The target is a PAS domain-containing protein from Lactobacillus.

Target sequence: MAEALYQFTDQERALYEKTPLPLLVMQVIDGEYHALLASDEYCKMVGSDRESMLEYLNHHSFGRVYPADVVRLATFSASAVKYPQCHLTYRLSIKGEYHTLFAHSKRIKTEDGTILFLVTYFDLGNDQSQQDQGTK

Starting nanobody, numbered sequentially like the target: QVQLQESGGGLVQPGGSLRLSCTASESIDSLDFMGWYRQISGKERELVARIATGGDGADYSDSVKGRFTITRDNTKNTVYLQMNSLKRGDTAVYYCNAIPGRRVPPSFIWGQGTQVTVSS

Predicted structure:
């Protein structure tokens, strides 16, 4: 059978959305990541509403990533599938400035056997914005 | 399957300029990053420049900073590398590269390469 996007119950959706941490819930289908859900704190961190941010992530997963971090982030995505949990730091454009994020991914299995990835984020700040951004 | 086609290579004197183009067979809006690597004879392929297709971020190797500029034109599905102040050490095969960010495992897409020769 073709794989389908995981359907959250209303209770699950409410719990994840109200989690007091920046959180994305992701699924891999046919070799591609899908962003299924963003917590309120994630939306606050990136400064965007939930619907717009999920749409963006599902078309441009790396589009706001600092260019020098893109290969390392791609490697992390493979590690997240392979290992029960993993983490990295990388730079993401937030409100026009690059912030260093710490990301932790945990692989879980739902009651119906679906594999999901819970990715939590900590914004370590834009003190890194004074660093050379790789041009000139 | 996305395919990349490079053009613009050639022979140029030291101090000269060239502009490389890389055209994708699909919209580059669906790719997250595109860029250029080069392979100097006898050495491993190395990053030259990389650009986000959905943003303004660009990254350059130290050896080309200030001399090379990467740009994009999403309406033409094309990324350009403007190479100024070329040196003999820039002689290499230049390869276009793309990284679609959603793929697991990561997929690195390569063009066939275009020769740049800096010689008097």

All structures and effects here come from computation, not from experiment.

We begin with F33L+V104P, a variant predicted to bind more weakly than our template, the starting nanobody. Binder F33 lies against target F62, V65, P67 and V70, while V104 in CDR3 makes a backbone hydrogen bond with target G31. Proline has no backbone NH to donate, which may matter, but the variant cannot be placed reliably.

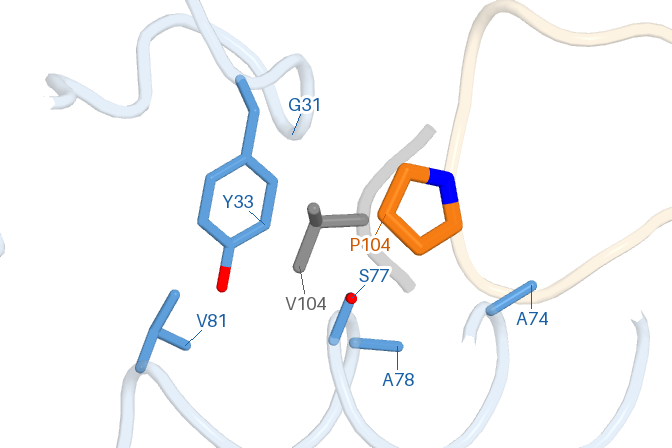
V104P near target G31, Y33 and V81, with the old side chain gray, the new one orange and target residues blue. These views use one predicted model apiece and draw its polar contacts as dashes; the text counts only contacts that most of the models share.

With F33L+R50F+G55Y+A58F, predicted affinity falls. Three aromatic rings enter CDR2, one replacing the arginine that hydrogen-bonds to the backbone of target P67. Crowding is plausible, though no dependable pose emerges to confirm it.

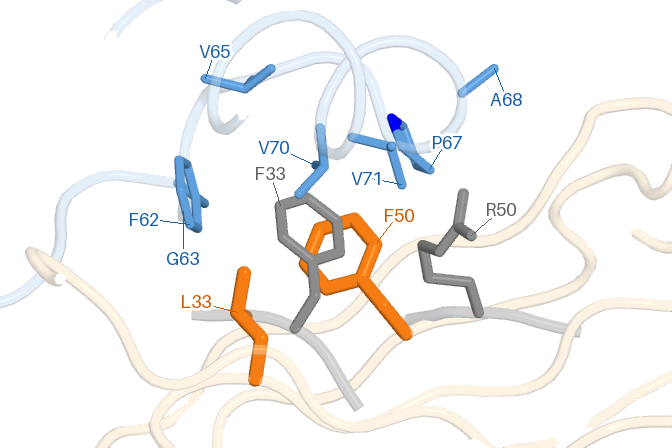
F33L and R50F near target F62, V65, P67 and V70.

In the modelling, D32F+P106A appears to compromise binding severely. Binder D32 in CDR1 hydrogen-bonds to the backbone of target S61 and F62, which a phenylalanine side chain cannot do, and P106 rests on target A74. The new arrangement is too uncertain to blame either swap.

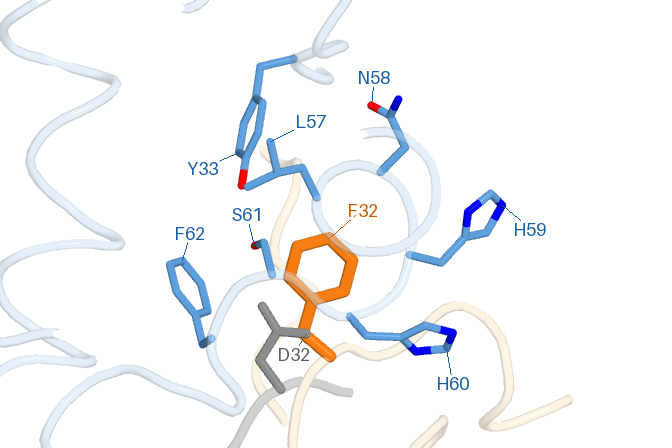
D32F beside target H60, S61 and F62.

The A52V variant is a stronger predicted binder than the template. In CDR2, alanine only grazes target G63, whereas valine settles against it, probably filling the room a glycine leaves. Binder V104 also gains target V28 and S77, although F33 loses F62. This becomes the template.

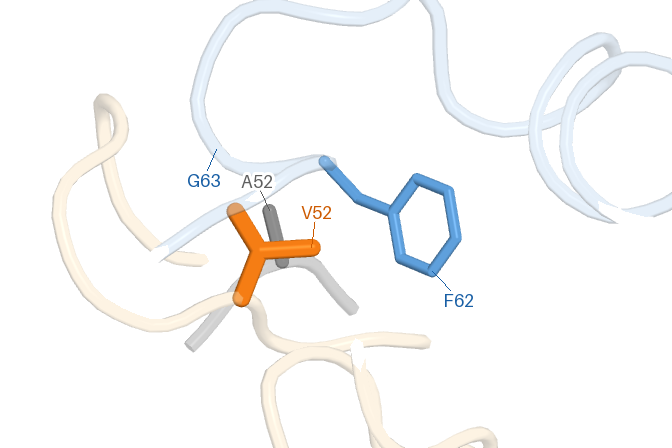
A52V beside target F62 and G63.

With F33L+I99L, computed affinity rises. Binder position 33 keeps its contact with target V70, and leucine at 99 in CDR3 now sits against V71, which isoleucine only brushed. Leucine's shape may suit this hydrophobic helix face, though we cannot separate the swaps. Both go into the template.

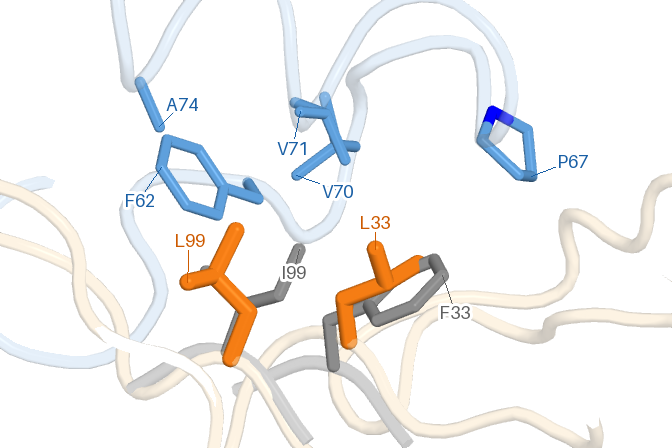
F33L and I99L near target V70, V71 and A74.

V52S appears to compromise binding in the prediction. Serine gains a hydrogen bond to the backbone of target V65 but gives up valine's packing against G63 and P67. Since valine also beats alanine, nonpolar bulk seems to be what counts here.

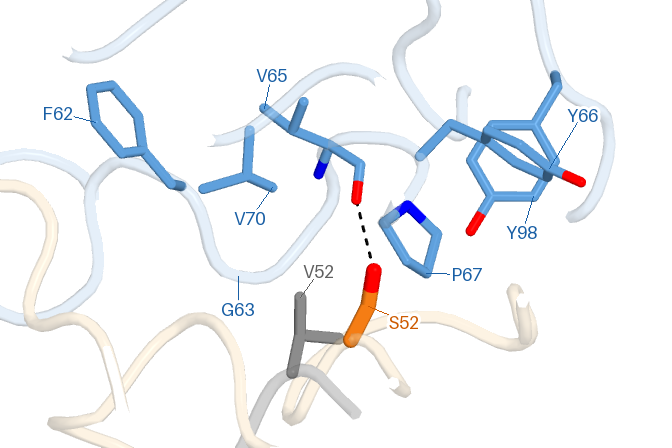
V52S near target G63, V65 and P67.

The G57N+A58L+R103Y+P106Y variant is predicted to be a far weaker binder. It enlarges CDR2 residues near target P67, removes binder R103's salt bridge with target E32, and puts a large ring where P106 meets target A74. Without a trustworthy pose, the cause stays open.

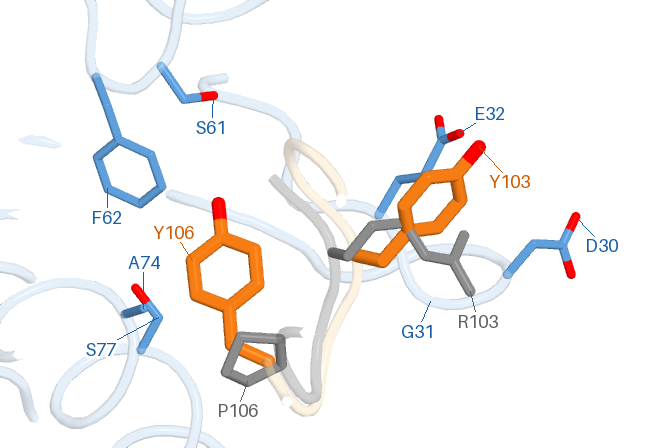
R103Y and P106Y near target G31, E32 and A74.

With G55A+L99A+V104T+F108Y, modelled affinity falls steeply, and the pose is again uncertain. Alanine shortens the side chain that reaches target V71, and threonine brings a hydroxyl to where valine meets target Y33, S77 and V81. Lost hydrophobic contact is a reasonable guess.

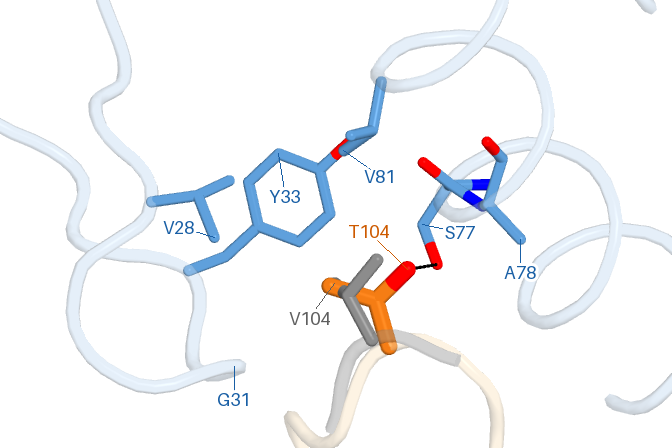
V104T among target Y33, S77 and V81.

Computationally, D32W+G54L appears to weaken binding. Tryptophan spreads over target Y33, S61 and F62, where aspartate meets only F62. But binder position 54 loses its backbone hydrogen bond to target Y56, and L99 leaves target V71, perhaps outweighing the added surface.

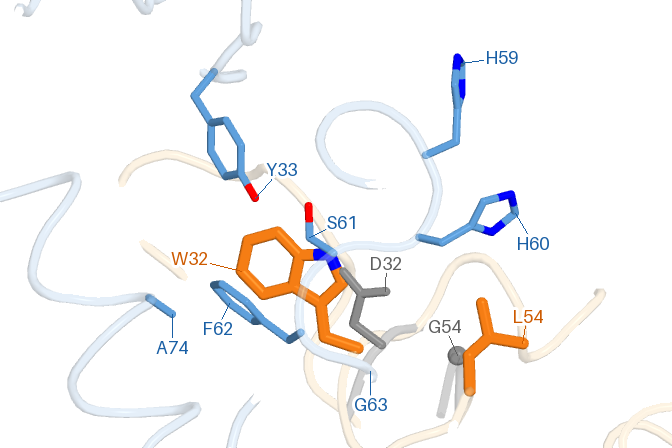
D32W and G54L near target Y33, H60, S61 and F62.

The G55S+G57A+A58T+P100R variant is a far stronger predicted binder than the template. Two CDR2 glycines that scarcely reach the target become contacts: S55 hydrogen-bonds to the backbone of target G63, and A57 leans on target P67. Small additions may suit this close approach. Binder T58 remains peripheral, and R100 finds no lasting partner. Binder R102 trades its salt bridge with target E32 for a hydrogen bond to S61, and P106 gains target T75. No swap can take sole credit, and all four join the template.

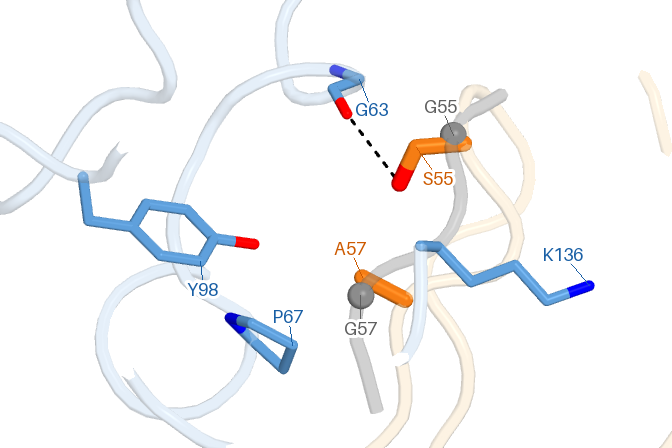
G57A and G55S near target G63 and P67.

With D32S+L99R, expected affinity drops sharply. Serine shortens the residue against target F62, and arginine brings a charge to the hydrophobic contact with target V71. That looks like a mismatch, but there is no reliable pose to check.

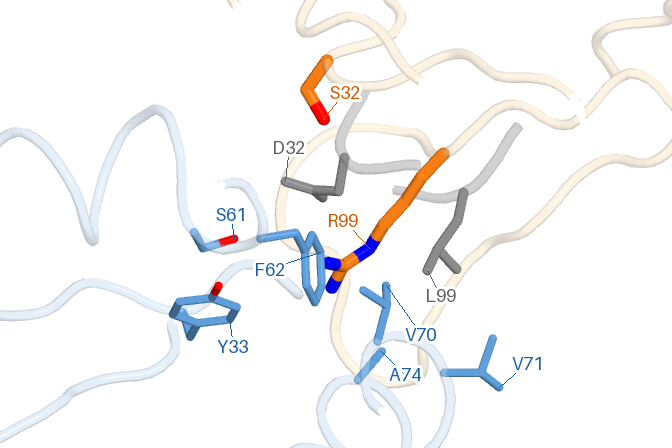
L99R and D32S near target F62, V70 and V71.

G101E appears to compromise predicted binding badly. This CDR3 glycine only skims the target, while glutamate contacts target H59 and hydrogen-bonds to the backbone of H60. Meanwhile, binder L99 slips from target V71 to A74, and R102 loses target S61. The new side chain seems to displace its neighbours.

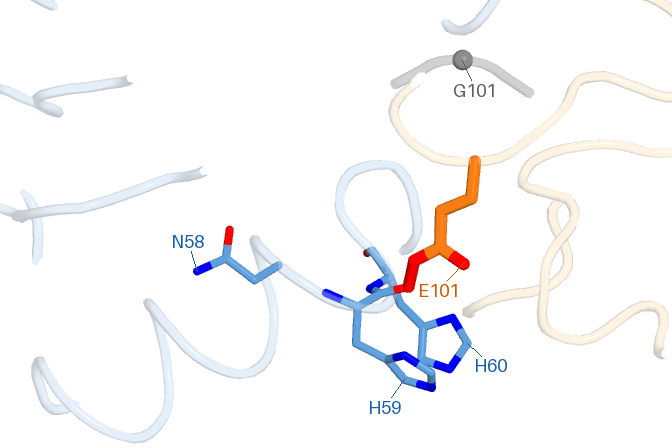
G101E near target N58, H59 and H60, with the old binder laid onto the new pose.

The G101Y variant is also a far weaker binder in the model. Tyrosine hydrogen-bonds to the backbone of target L57, N58 and H59, yet binder L99 and R102 suffer the same losses. Two very different side chains give one result, suggesting that the loop needs glycine's small size or flexibility.

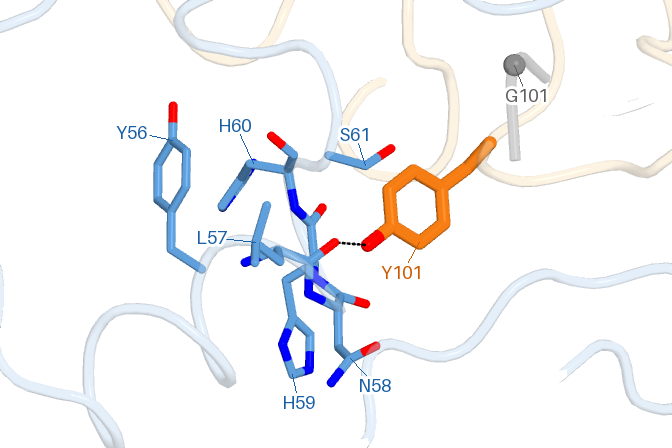
G101Y near target L57, N58, H59 and S61, with the old binder laid onto the new pose.

With G54S+S55D+T58I+P106M, predicted affinity falls a long way. Binder S54 meets target H60, position 55 shifts its hydrogen bond from the backbone of target G63 to that of R64, and V52 loses G63. Position 58 stays peripheral, and methionine keeps proline's contacts with target A74 and T75. CDR2 may fit less well, but these modest changes hardly explain so large a drop.

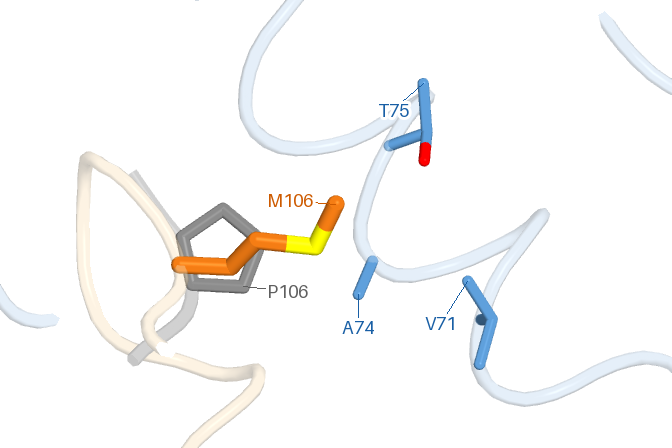
P106M near target V71, A74 and T75.

In the calculation, D32L appears to compromise binding heavily. Leucine touches target F62 just as aspartate does, but binder L99 loses target V71 and R102 loses target S61. This lone swap suggests that aspartate helps hold the neighbouring CDR3 in position.

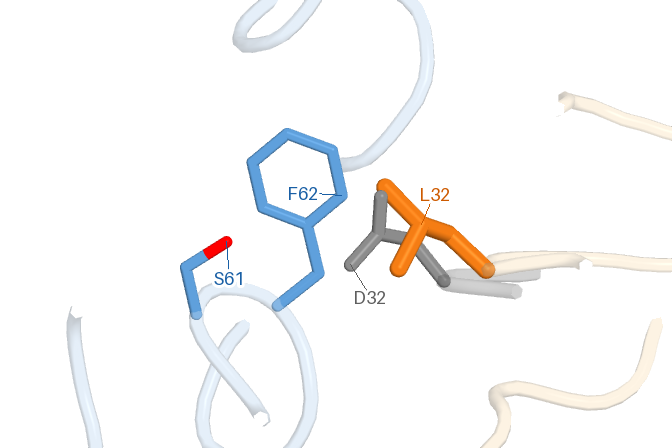
D32L beside target S61 and F62.

The D32E+R103Y variant is predicted to bind more weakly than the template. Glutamate keeps the contact with target F62. Tyrosine still lies against target G31 and E32, but loses arginine's salt bridge to E32 and hydrogen bond to the backbone of D30. Binder R102 picks up a bridge to E32, apparently without making up the difference, though D32E may also contribute.

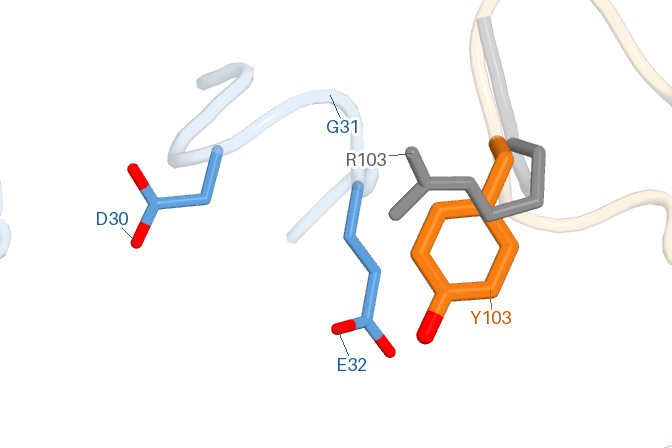
R103Y beside target D30, G31 and E32.

The best design therefore carries F33L+A52V+G55S+G57A+A58T+I99L+P100R. It is predicted to bind far better than the starting nanobody, with a confidently modelled interface.

Final sequence: QVQLQESGGGLVQPGGSLRLSCTASESIDSLDLMGWYRQISGKERELVARIVTGSDATDYSDSVKGRFTITRDNTKNTVYLQMNSLKRGDTAVYYCNALRGRRVPPSFIWGQGTQVTVSS

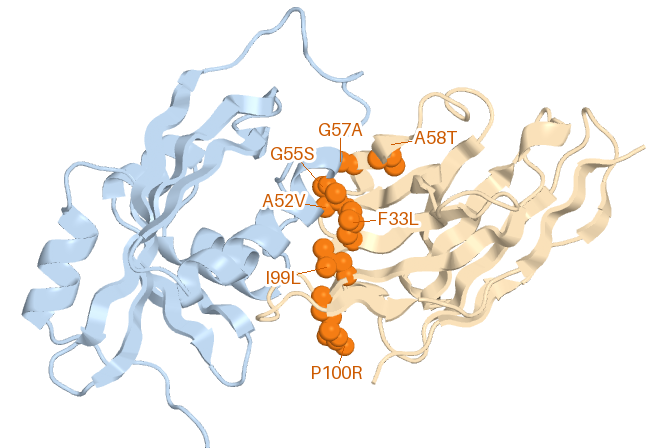
The whole final complex, with the target pale blue, the binder pale orange and side chains that differ from the start as orange spheres.

So what does this target want? The predictions favor compact hydrophobic side chains along its helices: binder L33 against target V70, L99 and F108 against V71, and P106 against A74 and T75. Binder V104 adds packing against target V28, Y33 and V81, and a backbone hydrogen bond to G31. Around target G63 and P67, they favor valine at binder position 52 and small residues at 55 and 57, with serine at 55 bonding to the target backbone.

They also favor keeping the charged binder residues: D32 beside target F62, R102 hydrogen-bonded to target N58 and S61, and R103 paired with target E32. Avoid replacing binder D32, adding bulk at G101 or shrinking V52, and be wary of loading CDR2 with large side chains, though that is tested only in combinations. Above all, extra contacts can accompany weaker predicted binding when they come at the expense of their neighbours' contacts.